# Substitutions in a nanobody against a PadR family regulator

The target is a PadR family transcriptional regulator from Xanthomonadales.

Target sequence: MMSHEDNSLGAARRSQLLKGLAELAVLSAMRDGPQYGLSIVDRLKQEAGLDVAEGSIYPLLHRLEKAGSVRAEWLLVDGERPRKYYELTDSGRSDLAAVTNEWSRISRSLTEFLQRRVRHDAK

Starting nanobody, numbered sequentially along the chain: QVQLQESGGGLVQPGGSLRLSCAASGFTSSILIMRWYRQAPGEEREFVAFIFVSNGRTNYADSVKGRFTISRDNGKNTLYLQMNSLKPEDTAVYFCVADTPSNPWSWGQGTQVTVSS

Predicted starting complex, target first:
Amino acid sequence: MMSHEDNSLGAARRSQLLKGLAELAVLSAMRDGPQYGLSIVDRLKQEAGLDVAEGSIYPLLHRLEKAGSVRAEWLLVDGERPRKYYELTDSGRSDLAAVTNEWSRISRSLTEFLQRRVRHDAK
Amino acid sequence: QVQLQESGGGLVQPGGSLRLSCAASGFTSSILIMRWYRQAPGEEREFVAFIFVSNGRTNYADSVKGRFTISRDNGKNTLYLQMNSLKPEDTAVYFCVADTPSNPWSWGQGTQVTVSS
Repeated sequence: MMSHEDNSLGAARRSQLLKGLAELAVLSAMRDGPQYGLSIVDRLKQEAGLDVAEGSIYPLLHRLEKAGSVRAEWLLVDGERPRKYYELTDSGRSDLAAVTNEWSRISRSLTEFLQRRVRHDAK
Repeated sequence: QVQLQESGGGLVQPGGSLRLSCAASGFTSSILIMRWYRQAPGEEREFVAFIFVSNGRTNYADSVKGRFTISRDNGKNTLYLQMNSLKPEDTAVYFCVADTPSNPWSWGQGTQVTVSS
């Protein structure tokens, strides 16, 4: 028997919200200097409570690199394969500021709309 | 596995200077990035500076640019933070942080810096 997944609506809703926030989250994780992909995932989980899938990080980083928002550097690790580190460019820092401003504007407006209450006049 | 020990904190007057040190030990792979963070009571941890070990490149938080200098000792895994022109808002516990391939975000225990007249 296939029941309607009890968690499917909540998970789908969270996924859609996170889809719109992935770029902001990844840019913000690199604010403080170079990061490699798994470090970004760990940081988002630990500091922001955001579970961004590993499979989502690398395509996004590639897109940001092509756009010039992020640059990458290969580091040779003794006895291991080289690791690719990512950091914000000056353009990327401008992008972070712009996306942060847009998020602030959107979140303020939406929060005000969602918290609007019909004043219930006392009788 | 990586162990970090900060030292050099203390009480200093506004306009004064301190030099923090961080000794790294217990690592089995190369340290790639070393960083300083700070945390004032009741606040979130705040980035201060980093140094990229492979090429020595650095960067700083805007609040400390021109006043603080991050550096490391060649051939040793010792990180420094020279703090000049200290202000009361620099009062915090300062943490050394190291990234290795095996252990991202290895934190030290912190050293207290207090800037007060």

All structures and binding outcomes described here were predicted by computer, not measured.

## 1. R35H

In the starting nanobody, the initial baseline, R35 in CDR1 hydrogen-bonded to the backbone of target D32 and P34. Changing it to histidine reduced predicted binding. The variant had no reliable docked pose, perhaps because the shorter side chain could not reach that target loop.

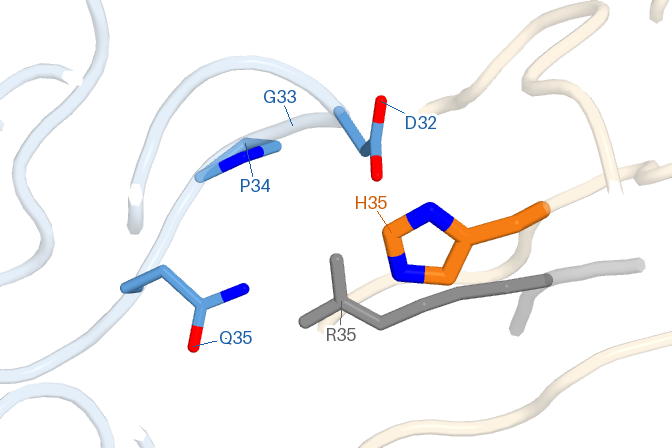
R35H beside target D32, G33, P34 and Q35, with the old side chain gray, the new one orange and target residues blue. Throughout, dashed lines are the polar contacts of just the one model drawn; a bond that most other predictions lack is treated as absent in the text.

## 2. R57L

Nanobody R57, in CDR2, formed salt bridges with target E73 and E87 while lying near the positive R71. With leucine there, the variant scored below the baseline and could not be placed with confidence. A hydrocarbon side chain cannot pair with glutamates, which probably outweighed any relief from repulsion.

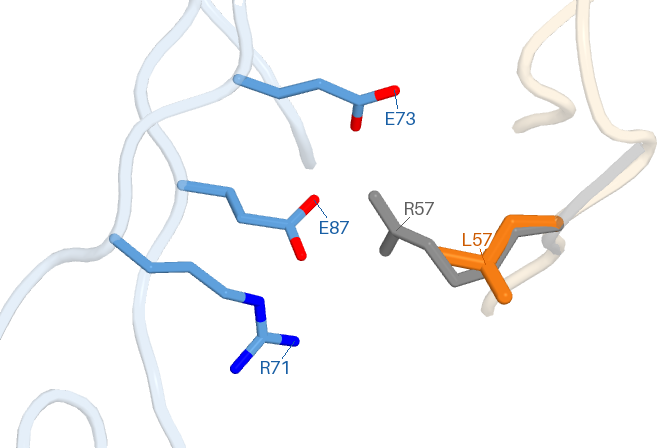
R57L laid onto the baseline's pose, with target R71, E73 and E87.

## 3. N55D

The CDR2 residue N55 only grazed target E73. Predicted binding was essentially unchanged with aspartate, and the substitution was not kept. The new negative charge sat near E73, but this marginal position seemed to tolerate it.

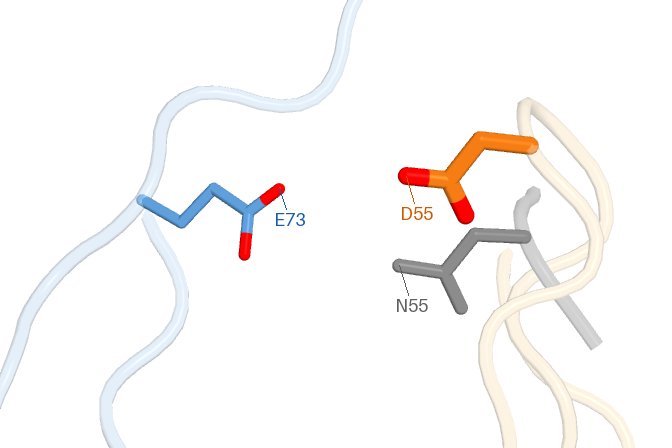
N55D next to target E73.

## 4. L32F

Nanobody L32, in CDR1, rested against target Y85. Its phenylalanine variant scored about level with the baseline. The ring reached target L75 as well as Y85, but the added contact brought no clear advantage, so leucine stayed.

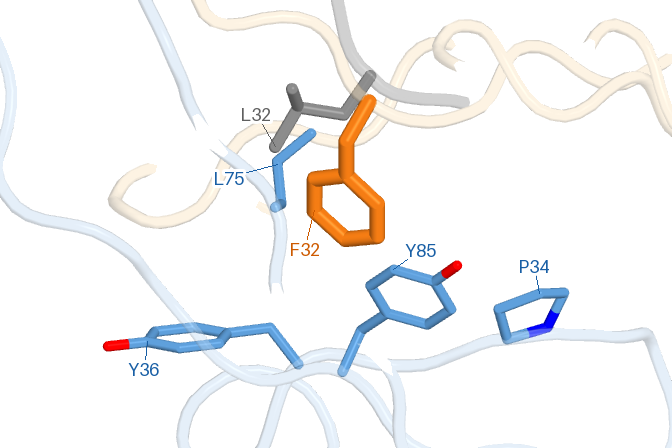
L32F with target P34, Y36, L75 and Y85.

## 5. S54T

S54 in CDR2 made slight contact with target L75. Threonine left predicted binding much as it was and was not adopted. It brushed target L75 and L76, while nanobody F52 lost its packing against target Y85, and nanobody W105 against target R43. The extra methyl group apparently offered little.

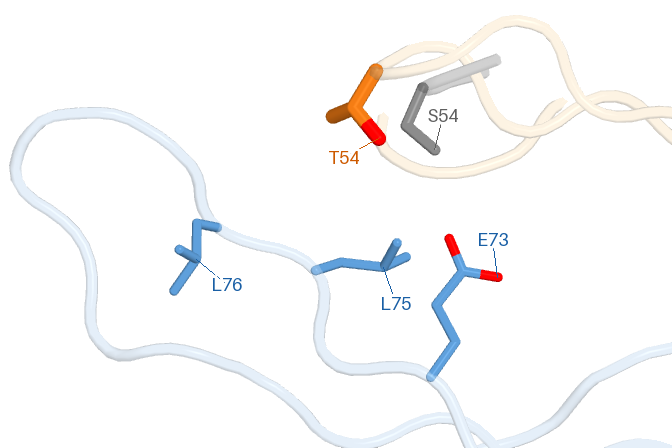
S54T near target E73, L75 and L76.

## 6. R35S

Serine replaced nanobody R35, the hydrogen-bond donor to the backbone of target D32 and P34. The variant scored below the baseline, and its binding mode was uncertain. Serine can also donate a hydrogen bond, but it was probably too short to span the gap.

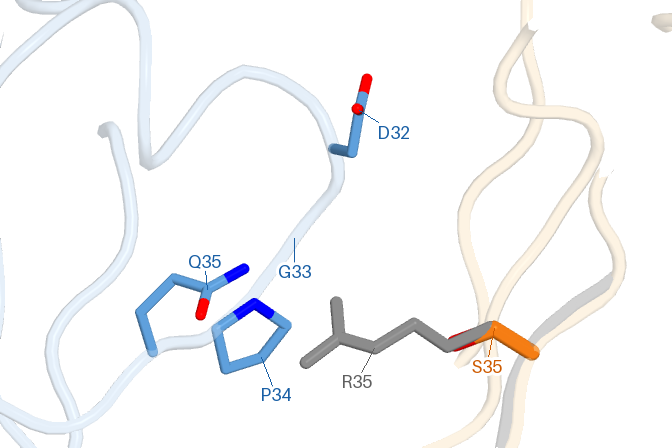
R35S overlaid on the baseline's pose, with target D32, G33, P34 and Q35.

## 7. R57Y

Tyrosine took the place of nanobody R57, the salt-bridge partner of target E73 and E87. Predicted binding was reduced, and no dependable pose emerged. A large side chain with a polar tip seemed a poor substitute for a positive charge.

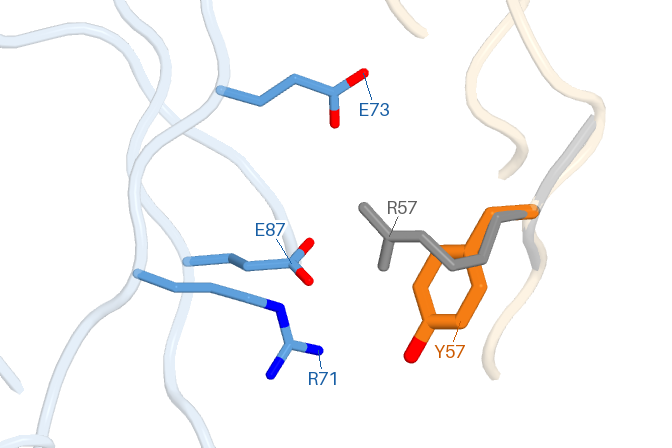
R57Y superimposed on the baseline's pose, with target R71, E73 and E87.

## 8. R57N

Asparagine was tried at nanobody R57, which paired with target E73 and E87 beside R71. This variant scored below the baseline, with no trustworthy placement. Aliphatic, aromatic and small polar replacements had now all reduced predicted binding, suggesting that arginine's charge and reach mattered.

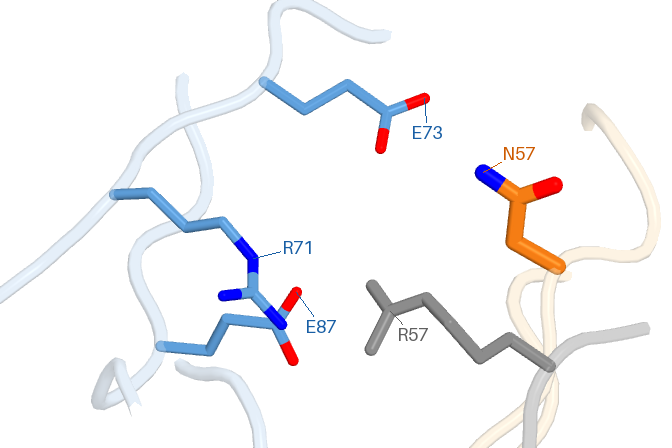
R57N facing target R71, E73 and E87.

## 9. D99N

D99 in CDR3 lay in faint contact with target S39 and Y85. Asparagine improved predicted binding, and the variant became the baseline.

N99 itself only skimmed target Y36, and the gains came further along CDR3. Nanobody P104 packed against target L38 and D42, and nanobody W105 hydrogen-bonded to the backbone of target S39. Removing a charge while keeping the side chain's shape may have let the loop settle against that target helix.

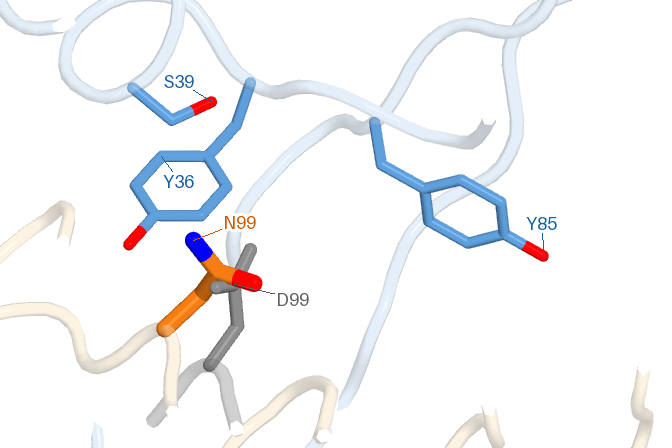
D99N among target Y36, S39 and Y85.

## 10. R35W

In the new baseline, nanobody R35 hydrogen-bonded to the backbone of target P34. The tryptophan variant scored above the baseline and replaced it, carrying R35W/D99N forward.

W35 packed against target D32, G33 and P34. Nanobody W105 gained a backbone hydrogen bond to target Q46, while losing its hydrogen bond and packing with target S39. Glycine leaves a backbone exposed, and the broad indole ring probably covered this loop better than arginine, histidine or serine could.

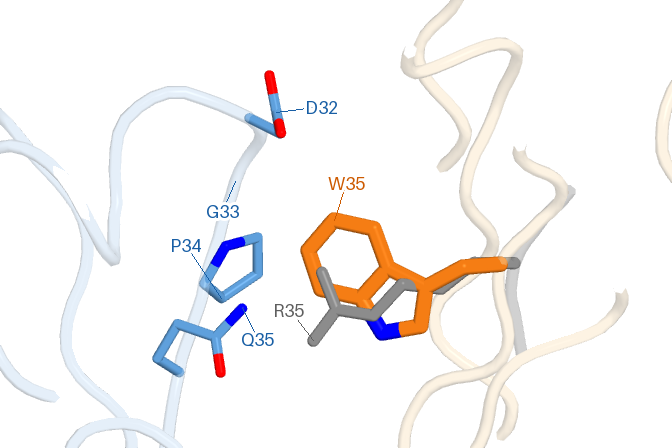
R35W against target D32, G33, P34 and Q35.

## 11. F50I

Nanobody F50, in CDR2, lay against target G33 and P34. Isoleucine sharply reduced predicted binding and left the pose unresolved. Aromatic faces pack well on glycine and proline, and a smaller, branched side chain likely could not reproduce that fit despite being hydrophobic.

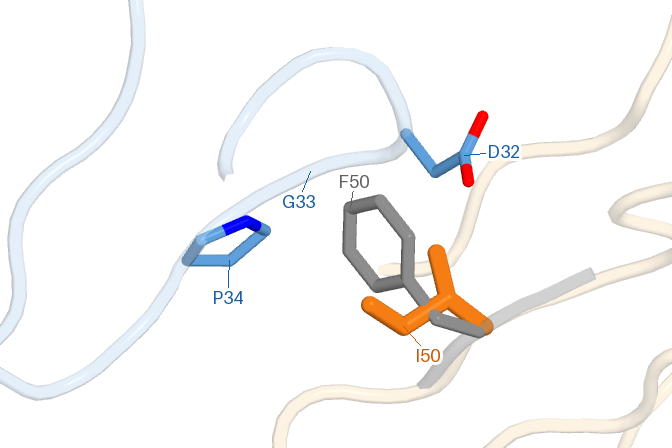
F50I placed on the baseline's pose, with target D32, G33 and P34.

## 12. F52W

F52 in CDR2 nestled among target P34, L75 and Y85. With tryptophan, the variant scored far below the baseline and had no credible docked arrangement. The larger ring may have crowded a space that phenylalanine already filled.

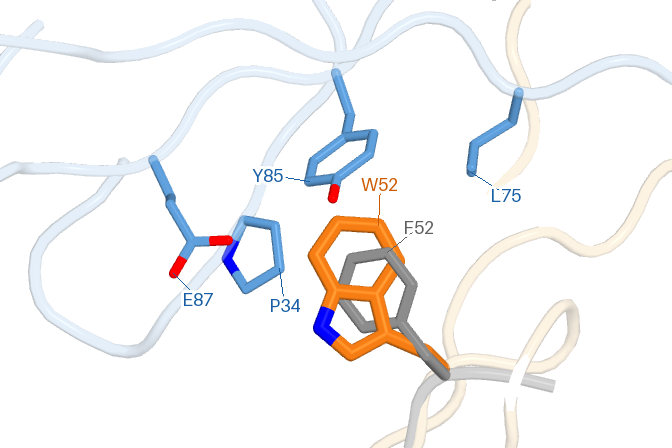
F52W laid onto the baseline's pose, with target P34, L75, Y85 and E87.

## 13. N55R

By this point, nanobody N55 had no consistent contact with the target. Arginine greatly improved predicted binding, making R35W/N55R/D99N the baseline.

R55 had no consistent contact either. Elsewhere, nanobody W35 gained a hydrogen bond to the backbone of target D32 and packed against target Q35, while nanobody F50 gained packing on target D32. The contacts do not explain how the substitution caused this. Longer-range attraction to acidic target residues is possible, although aspartate at this position had made little difference.

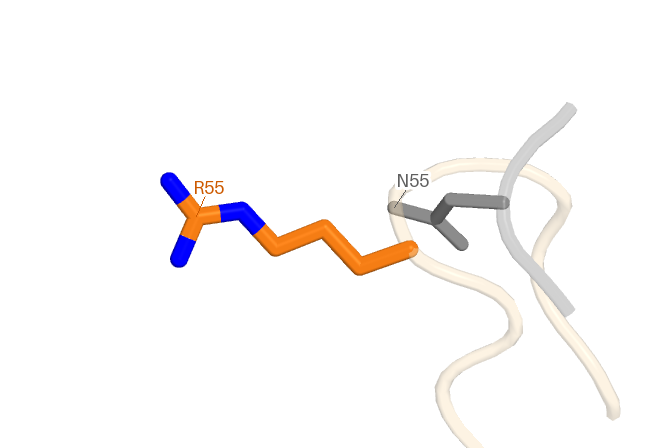
N55R, with no target residue close enough to be drawn.

## 14. W105Y

Nanobody W105, in CDR3, packed against target Q35, D42 and R43. Its backbone hydrogen-bonded to target D42 and Q46, and it made another hydrogen bond to target E47. Predicted binding fell steeply with tyrosine, and the variant could not be docked convincingly. The smaller ring, with its donor differently placed, probably could not preserve both the packing and the hydrogen bonds.

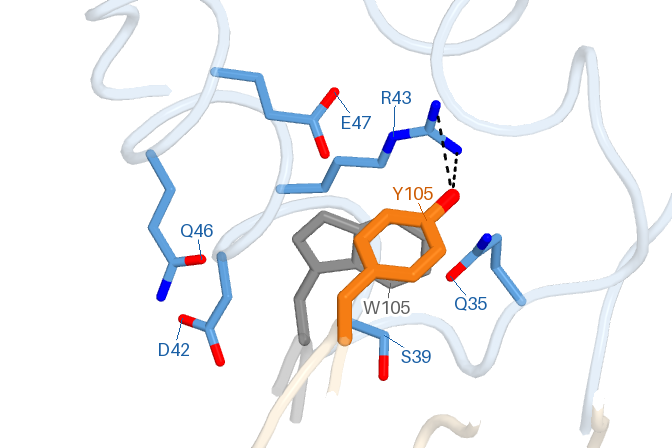
W105Y with target Q35, S39, D42, R43, Q46 and E47.

## 15. W35R

Nanobody W35, which hydrogen-bonded to the backbone of target D32 and packed on target Q35, was returned to arginine. The variant scored far below the baseline.

R35 bonded to the backbone of target P34 instead. Nanobody R55 gained a salt bridge with target E73, and nanobody P101 packed on target R83. However, nanobody S54 lost its hydrogen bond to target E73, and nanobody N99 lost its packing on target Y36 and hydrogen bond to target Y85. Tryptophan therefore seemed to help seat the wider interface, and a new salt bridge did not make up for its removal.

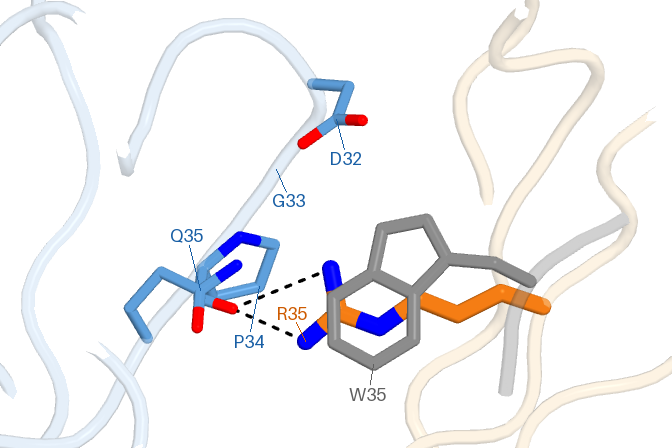
W35R beside target D32, G33, P34 and Q35.

## 16. S30F

S30 in CDR1 lightly touched target V77, D78 and R83. Phenylalanine left predicted binding about the same, so the baseline stood. The ring packed on target V77, but this loop contact at the rim apparently added little.

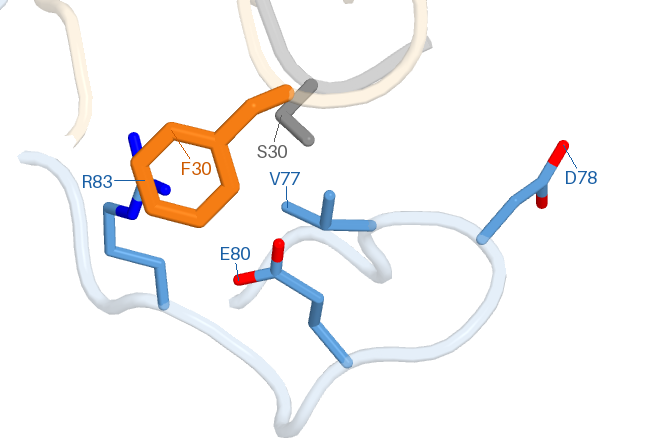
S30F near target V77, D78, E80 and R83.

## The resulting design

The best design was R35W/N55R/D99N, which scored far above the starting nanobody and had a confidently predicted interface.

Its sequence: QVQLQESGGGLVQPGGSLRLSCAASGFTSSILIMWWYRQAPGEEREFVAFIFVSRGRTNYADSVKGRFTISRDNGKNTLYLQMNSLKPEDTAVYFCVANTPSNPWSWGQGTQVTVSS

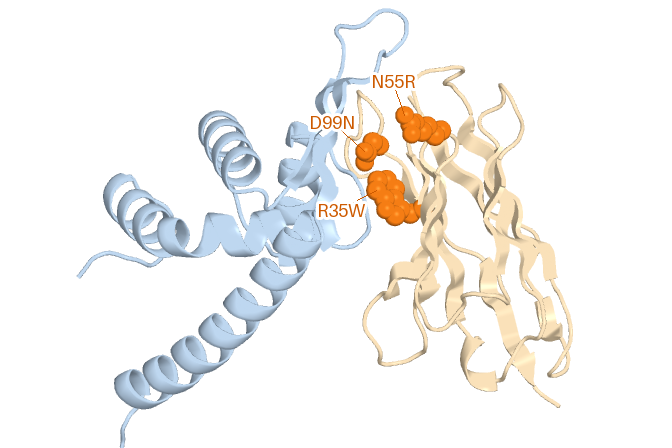
The whole final complex, with the target pale blue, the nanobody pale orange and side chains that differ from the start as orange spheres.

## What the predictions favor for this target

The predictions favor aromatic cover for the target loop from D32 to Q35, supplied by nanobody W35 and F50, with framework Y37 and F47 also meeting target D32. Beside it, nanobody L32, I33 and F52 cover the patch formed by target P34, L75 and Y85. The preferred size depends on the position: tryptophan at nanobody 35, but phenylalanine at 50 and 52.

In CDR2, the predictions favor arginine at 57, which paired with target E87 in the final model, and at 55, whose benefit had no direct contact to explain it. In CDR3, they favor neutral asparagine at 99, against target Y36 and Y85, and tryptophan at 105, which joins nanobody P104 along the target helix around D42 and R43.

The changes to avoid are smaller side chains at nanobody 35, 50 and 105, a larger ring at 52, an uncharged residue at 57 and aspartate at 99. Extra bulk at nanobody 30, 32 or 54 was tolerated but brought no clear gain in predicted binding.